# Designing a minibinder against a universal stress protein

The target was a universal stress protein from Eubacteriales.

Target sequence: MKKILVATDASGYSRKALLSALELARIFNAVIELLFVMEMPIAYESTVFAYLISPENIEKESENVFENTLRGIDTSGVTVIQKKIVGRRPGEVIIQEAESENIDLIVMGSHGYGAFTGTLLGSVSQYVIHKAKCSVLIAK

Starting design: MKLLPDDDEKYYKPYGSARTKNGLKIAIYERKDGRIYLYLEKDGNENVLIVPKEDFEEYFKGLMNAR

In silico complex, binder last:
Amino acid sequence: MKKILVATDASGYSRKALLSALELARIFNAVIELLFVMEMPIAYESTVFAYLISPENIEKESENVFENTLRGIDTSGVTVIQKKIVGRRPGEVIIQEAESENIDLIVMGSHGYGAFTGTLLGSVSQYVIHKAKCSVLIAK
Amino acid sequence: MKLLPDDDEKYYKPYGSARTKNGLKIAIYERKDGRIYLYLEKDGNENVLIVPKEDFEEYFKGLMNAR
Repeated sequence: MKKILVATDASGYSRKALLSALELARIFNAVIELLFVMEMPIAYESTVFAYLISPENIEKESENVFENTLRGIDTSGVTVIQKKIVGRRPGEVIIQEAESENIDLIVMGSHGYGAFTGTLLGSVSQYVIHKAKCSVLIAK
Repeated sequence: MKLLPDDDEKYYKPYGSARTKNGLKIAIYERKDGRIYLYLEKDGNENVLIVPKEDFEEYFKGLMNAR
């Protein structure tokens, strides 16, 4: 195992996922790709839509997500590469990224930001478990 | 421990359990989808590691040798 993908939305669930991935990366001497999938926005006005997908807004949001994900977490001894992708369906983006980058292990939280705790899994993690061809770790 | 929606006894064939010297508890199951599920617990933190059968030995050896 050489390459781990950690999906993050800056939630506590995704921070727990990163911690678990760091433990595994140290054991297996693996590199981590820390992936933020920015879901394509829905806007009723073209000017609002253009702002939301502007490079400046995408960069600002991704910087905030990575900063909040990494706050207080010790990544020493592990290479962590940050990557952002804008897409419509985060689960599909994660699967496609794992295949294109030859990811050995996908790591994610059970739920995302704003989770409804009436279920054991959020829709993205459930999709990834069902579709992934590589190993998957779910952190709770 | 129930981490996934289809965690019930009629879908599992337990393969055993293990504990590492640093306190990681491992419960090992094969599910009907043909993958090996490792239910991991340490200090109240719960993870589910889902691996193709051919990768199980690598993961298990790595986990058992961790500090």

Nothing here was measured: every structure and every effect on binding is a prediction.

## Strand 5 and the N-terminal loop

Step 1 made K2V/N47D/L49F/A66D in the binder, and was predicted to fall far behind the starting design, the first running best. On binder strand 5, N47 had hydrogen-bonded to target S20 and rested on L137 and A139, while L49 also lay against L137. In the binder's loops, K2 had met target L120 and A66 had met I27. The variant could not be placed reliably, perhaps because aspartates are poor partners for such nonpolar surfaces.

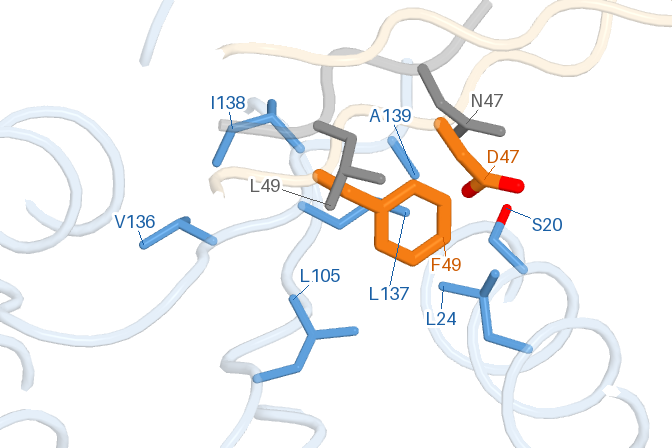
N47D/L49F laid onto the earlier pose near target S20, L137 and A139, with old side chains gray, new ones orange and target residues blue. Here and below, any dashes link polar atoms that lie close in one sampled model; a bond that most other predictions lack is treated as absent in the text.

In step 2, V48F/V51S/E58F/G62L lowered predicted binding sharply. Binder V48 had shared a backbone hydrogen bond with target I138, part of a strand-to-strand pairing, and V51 had rested on S135. On binder helix 1, E58 had bonded to the backbone of target M1, and G62 had grazed I27 and F28. No dependable pose emerged; the larger side chains may have crowded the site.

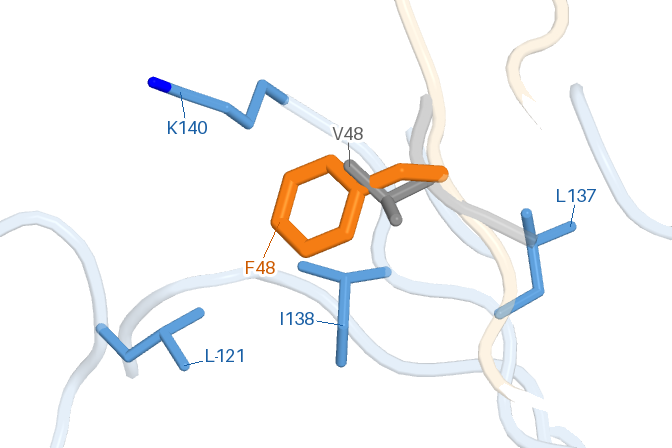
V48F beside target L121, L137, I138 and K140.

For step 3, L3A/L4V/P5A/E46M, the model gave greatly impaired binding. The binder's N-terminal loop had covered target K140 with L3, L121 with L4, and both L120 and L121 with P5, while E46 paired with the backbone of K140. The binding mode became uncertain. Trimming the loop plausibly sacrificed hydrophobic contact, though E46M may also have contributed.

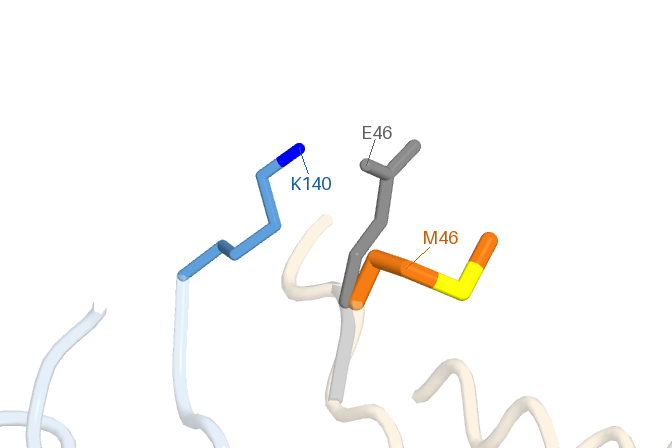
E46M next to target K140.

If tested, step 4, E46L/V48I/D55S/L63M, would be expected to trail the running best by a wide margin. Binder E46 and V48 had paired with target K140 and I138, whereas helix residues D55 and L63 only brushed S135 and L24. These mostly modest swaps left no trustworthy pose, which the old contacts do not readily explain.

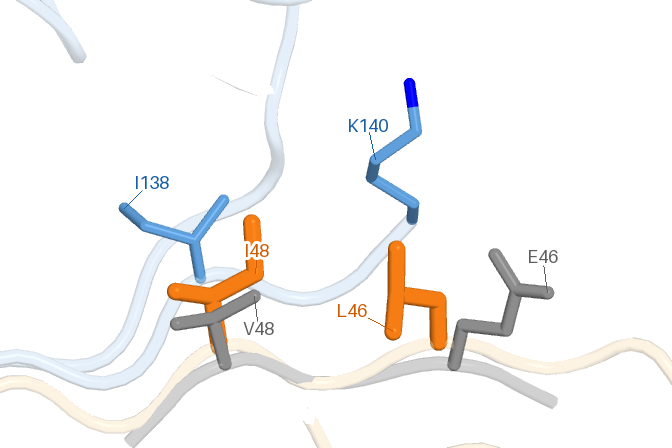
E46L/V48I alongside target I138 and K140.

## Strands 4 and 5

In step 5, L4I/K42R/N47A/K61N raised predicted binding and became the running best. On binder strand 4, K42 had lacked a lasting contact, but R42 formed a salt bridge with target E23. Arginine's longer reach and broad charged tip may suit that glutamate. Binder A47 stayed against target L137 while giving up S20 and A139, and binder L3 and V48 gained packing against I138. Binder I4 only skimmed target L121 and I129, and position 61 remained out of contact. The salt bridge and added packing could explain the gain, but no single change can be credited.

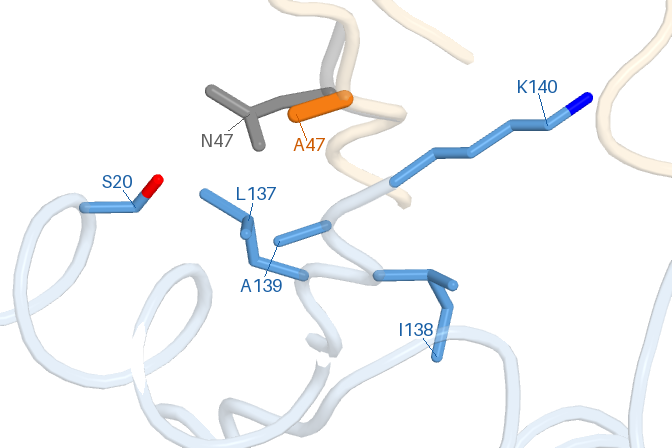
N47A among target S20, L137, I138 and A139.

The model returned much weaker binding for step 6, R42P/E46N/V48A/L49F. No reliable pose remained. Proline removed the charge that had engaged target E23 and probably strained binder strand 4. Alanine at 48 offered less to target I138, and the other changes altered residues that had met K140 and L137.

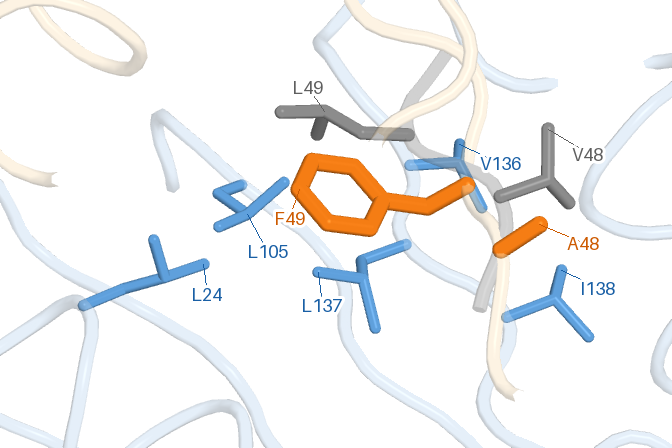
L49F/V48A laid onto the earlier pose near target L105, L137 and I138.

Step 7, V48Y/E58R, was predicted to land well behind the running best. Binder Y48 kept the backbone bond to target I138 but lost valine's packing there. Binder R58 grazed target M1 and F28, where E58 had grazed F28. The binder's loop also lost its L3 contact with target K140 and its P5 contact with L120. The bulky ring may have displaced that loop, suggesting that backbone pairing alone is not enough.

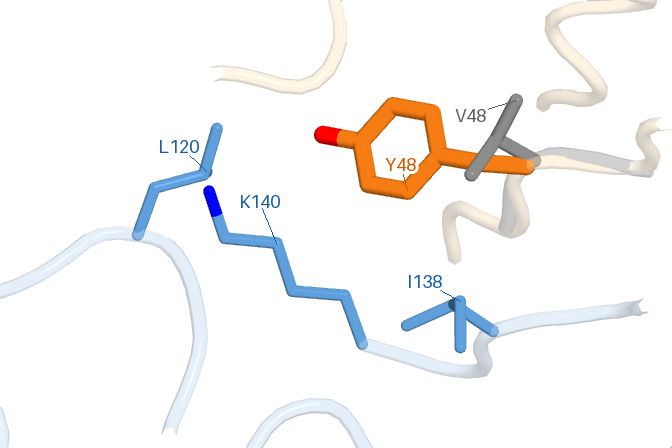
V48Y near target L120, I138 and K140.

## Helix 1 and the neighboring strands

In step 8, K2A/L3I/E58F/Y59N cut predicted binding heavily. Binder Y59 had lain against target F28 and S135 and hydrogen-bonded to S135, a dual role suited to an aromatic ring bearing a hydroxyl. Binder L3 had covered target I138 and K140, while K2 and E58 made only glancing contacts. The model found no convincing placement, and losing the tyrosine is one plausible cause.

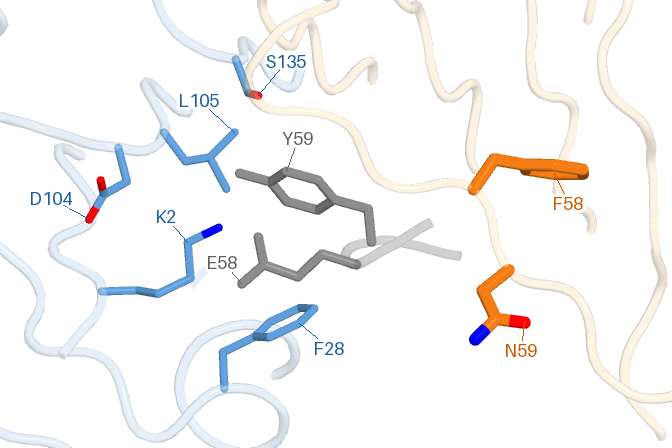
Y59N/E58F laid onto the earlier pose near target F28, L105 and S135.

For step 9, E46N/L49P/V51E/E58V, modelled binding was severely impaired. Binder positions 46, 49 and 51 had met target K140, L137 and S135, and 58 had brushed F28. The pose was left unresolved. Proline lacks a backbone NH and fits poorly within a strand, so it may have distorted the pairing.

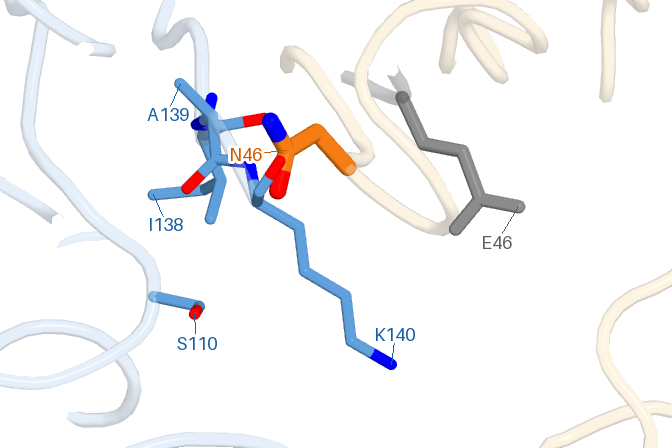
E46N laid onto the earlier pose near target I138, A139 and K140.

On testing, step 10, R42K/Y59S, would be expected to fall far short of the running best. The changes replaced the binder's partners for target E23 and for F28 and S135, and no credible pose survived. Because the starting design had docked with lysine at 42, suspicion falls more on serine, which keeps a hydroxyl but has neither tyrosine's reach nor its ring.

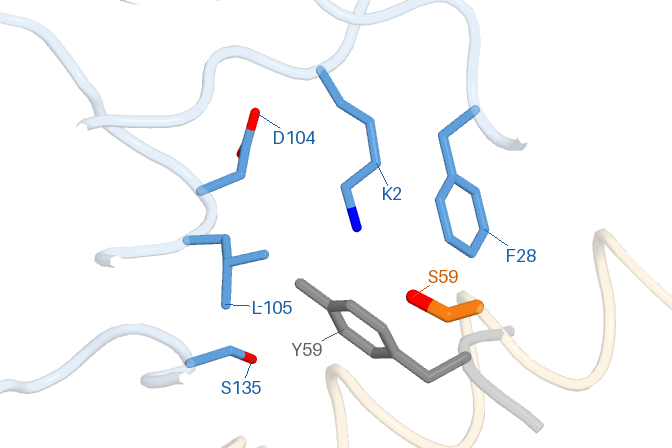
Y59S laid onto the earlier pose near target F28, L105 and S135.

In step 11, I4Y/P5M/R42I/Y59Q reduced predicted binding greatly. The binder's loop gained bulk where it had approached target L120, L121 and I129. Isoleucine could not form a salt bridge with target E23, and glutamine offered F28 no aromatic surface. With the placement uncertain, these possible costs could not be separated.

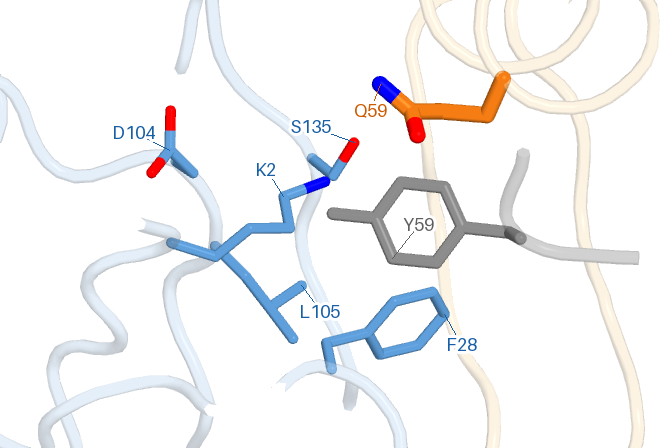
Y59Q laid onto the earlier pose near target F28, L105 and S135.

The computed result for step 12, P5A/L49I/I50T/Y59R, was much poorer binding. Binder I50 had paired with the backbone of target V136 and rested on I129; threonine keeps its branched shape but is smaller and more polar. The binder's partners for target L120, L137 and F28 changed too. No firm pose resulted, possibly reflecting weaker nonpolar contact across the site.

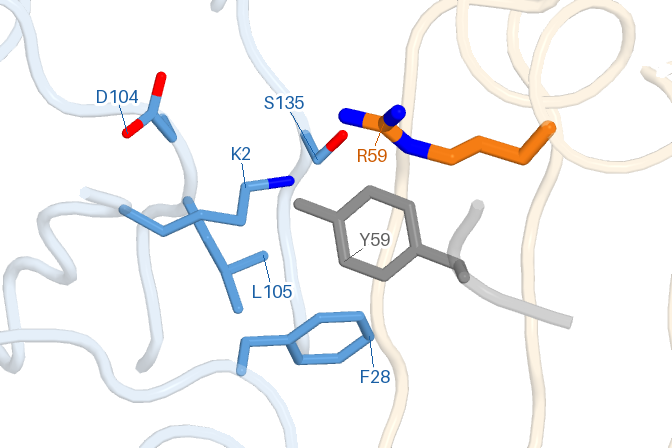
Y59R laid onto the earlier pose near target F28, D104 and S135.

## The periphery and the central strand

Step 13, D7E/Y11L, was predicted to come out ahead and became the running best. Neither binder position, 7 in a loop or 11 on strand 1, touched the target consistently before or after. Their contacts do not explain the gain, although an effect on the binder's own fold is conceivable.

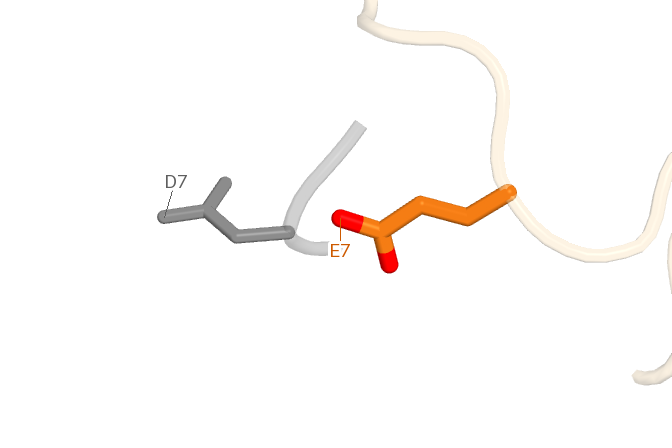
D7E, with the old binder laid onto the new pose and no target residue close enough to draw.

In step 14, R42Y/A47E/Y59N/G62E lowered predicted binding steeply. The binder lost the arginine facing target E23 and the tyrosine now resting on M1, F28 and S135. It also gained glutamates where it had met target L137 and skimmed I27 and F28. The complex could not be modelled with confidence, consistent with the cost of burying charge against hydrophobic residues.

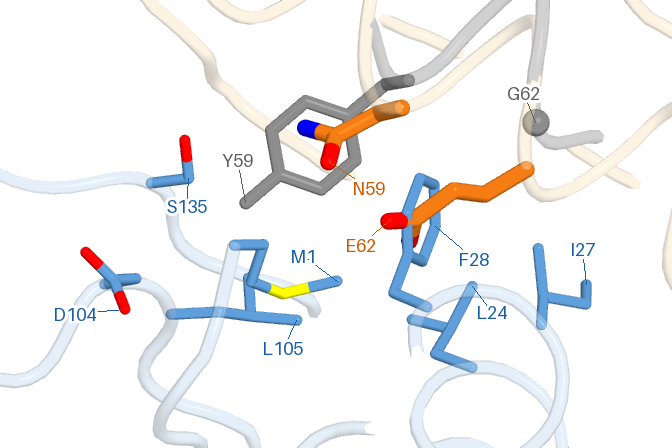
Y59N/G62E laid onto the earlier pose near target M1, I27, F28 and S135.

For step 15, N22T/V48L/L49F/E58Q, the model indicated far weaker binding. Binder loop residue N22 had only brushed target E23, while E58 had bonded to the backbone of M1 and rested on F28. The pose was again unreliable. Enlarging binder V48 and L49 may have spoiled their fit against target I138 and L137.

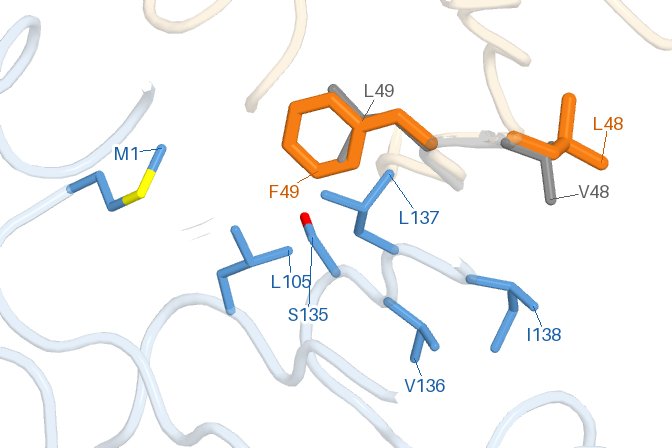
L49F/V48L near target L105, V136, L137 and I138.

If tested, step 16, R42K/E46K/V48K/A66V, would be expected to lag far behind the running best. The binder moved to a different pose, losing the salt bridge to target E23 and the pairing with K140 and I138. Binder K42 instead lay against target P55, K46 grazed P55 and E59, and K48 grazed E59 and K84. Binder V66 had no lasting partner in place of target I27. Lysines probably suited the original site poorly, with its hydrophobic I138 and positive K140.

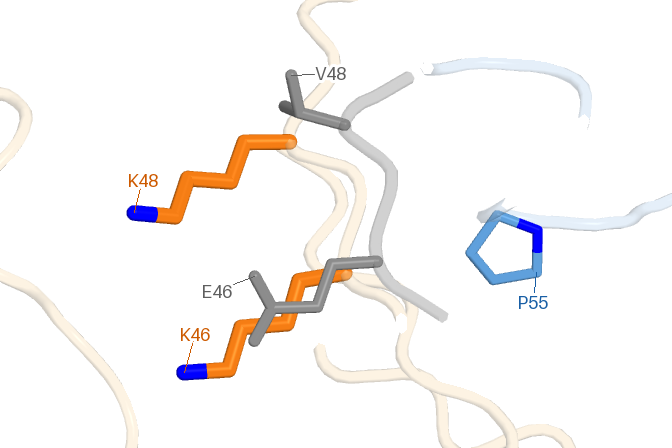
V48K/E46K near target P55, with the old binder laid onto the new pose.

## What the target wants from a binder

The best design overall came from step 13 and carried L4I/D7E/Y11L/K42R/N47A/K61N. It was predicted to bind better than the start, with a confidently modelled interface.

Final design: MKLIPDEDEKLYKPYGSARTKNGLKIAIYERKDGRIYLYLERDGNEAVLIVPKEDFEEYFNGLMNAR

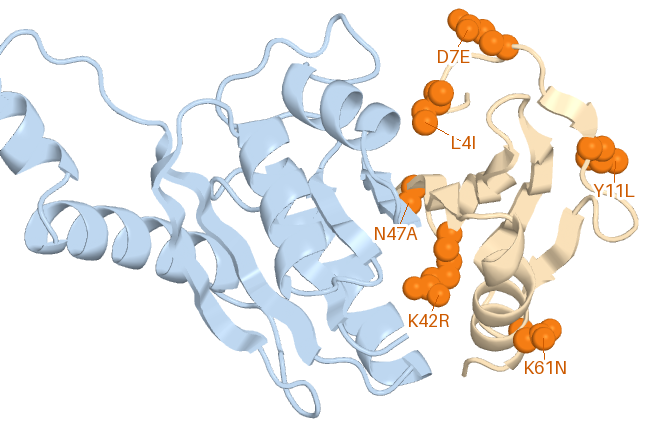
The whole final complex, with the target pale blue, the binder pale orange and side chains that differ from the start as orange spheres.

The predictions favor a binder strand whose positions 46, 48 and 50 pair with the backbone of target K140, I138 and V136. Its side chains should be compact and mostly nonpolar: binder V48 against target I138, A47 and L49 against L137, I50 against I129, and V51, with the following P52, against S135.

Around that strand, they favor a long positive side chain, R42, for target E23, and an aromatic hydrogen-bonding one, Y59, for M1, F28 and S135. Binder R35 and E58 bond to the backbone of target I129 and M1, respectively. Nonpolar binder L3, P5 and A66 cover target I138 and K140, L120, and I27, in that order.

The predictions disfavor proline within the strands, extra bulk at binder 48 or 49, charge against the hydrophobic patches, and loss of Y59. Every variant that changed binder 46, 48, 49, 58 or 59 fared much worse in the model, but each carried other changes too, so these preferences remain inferences.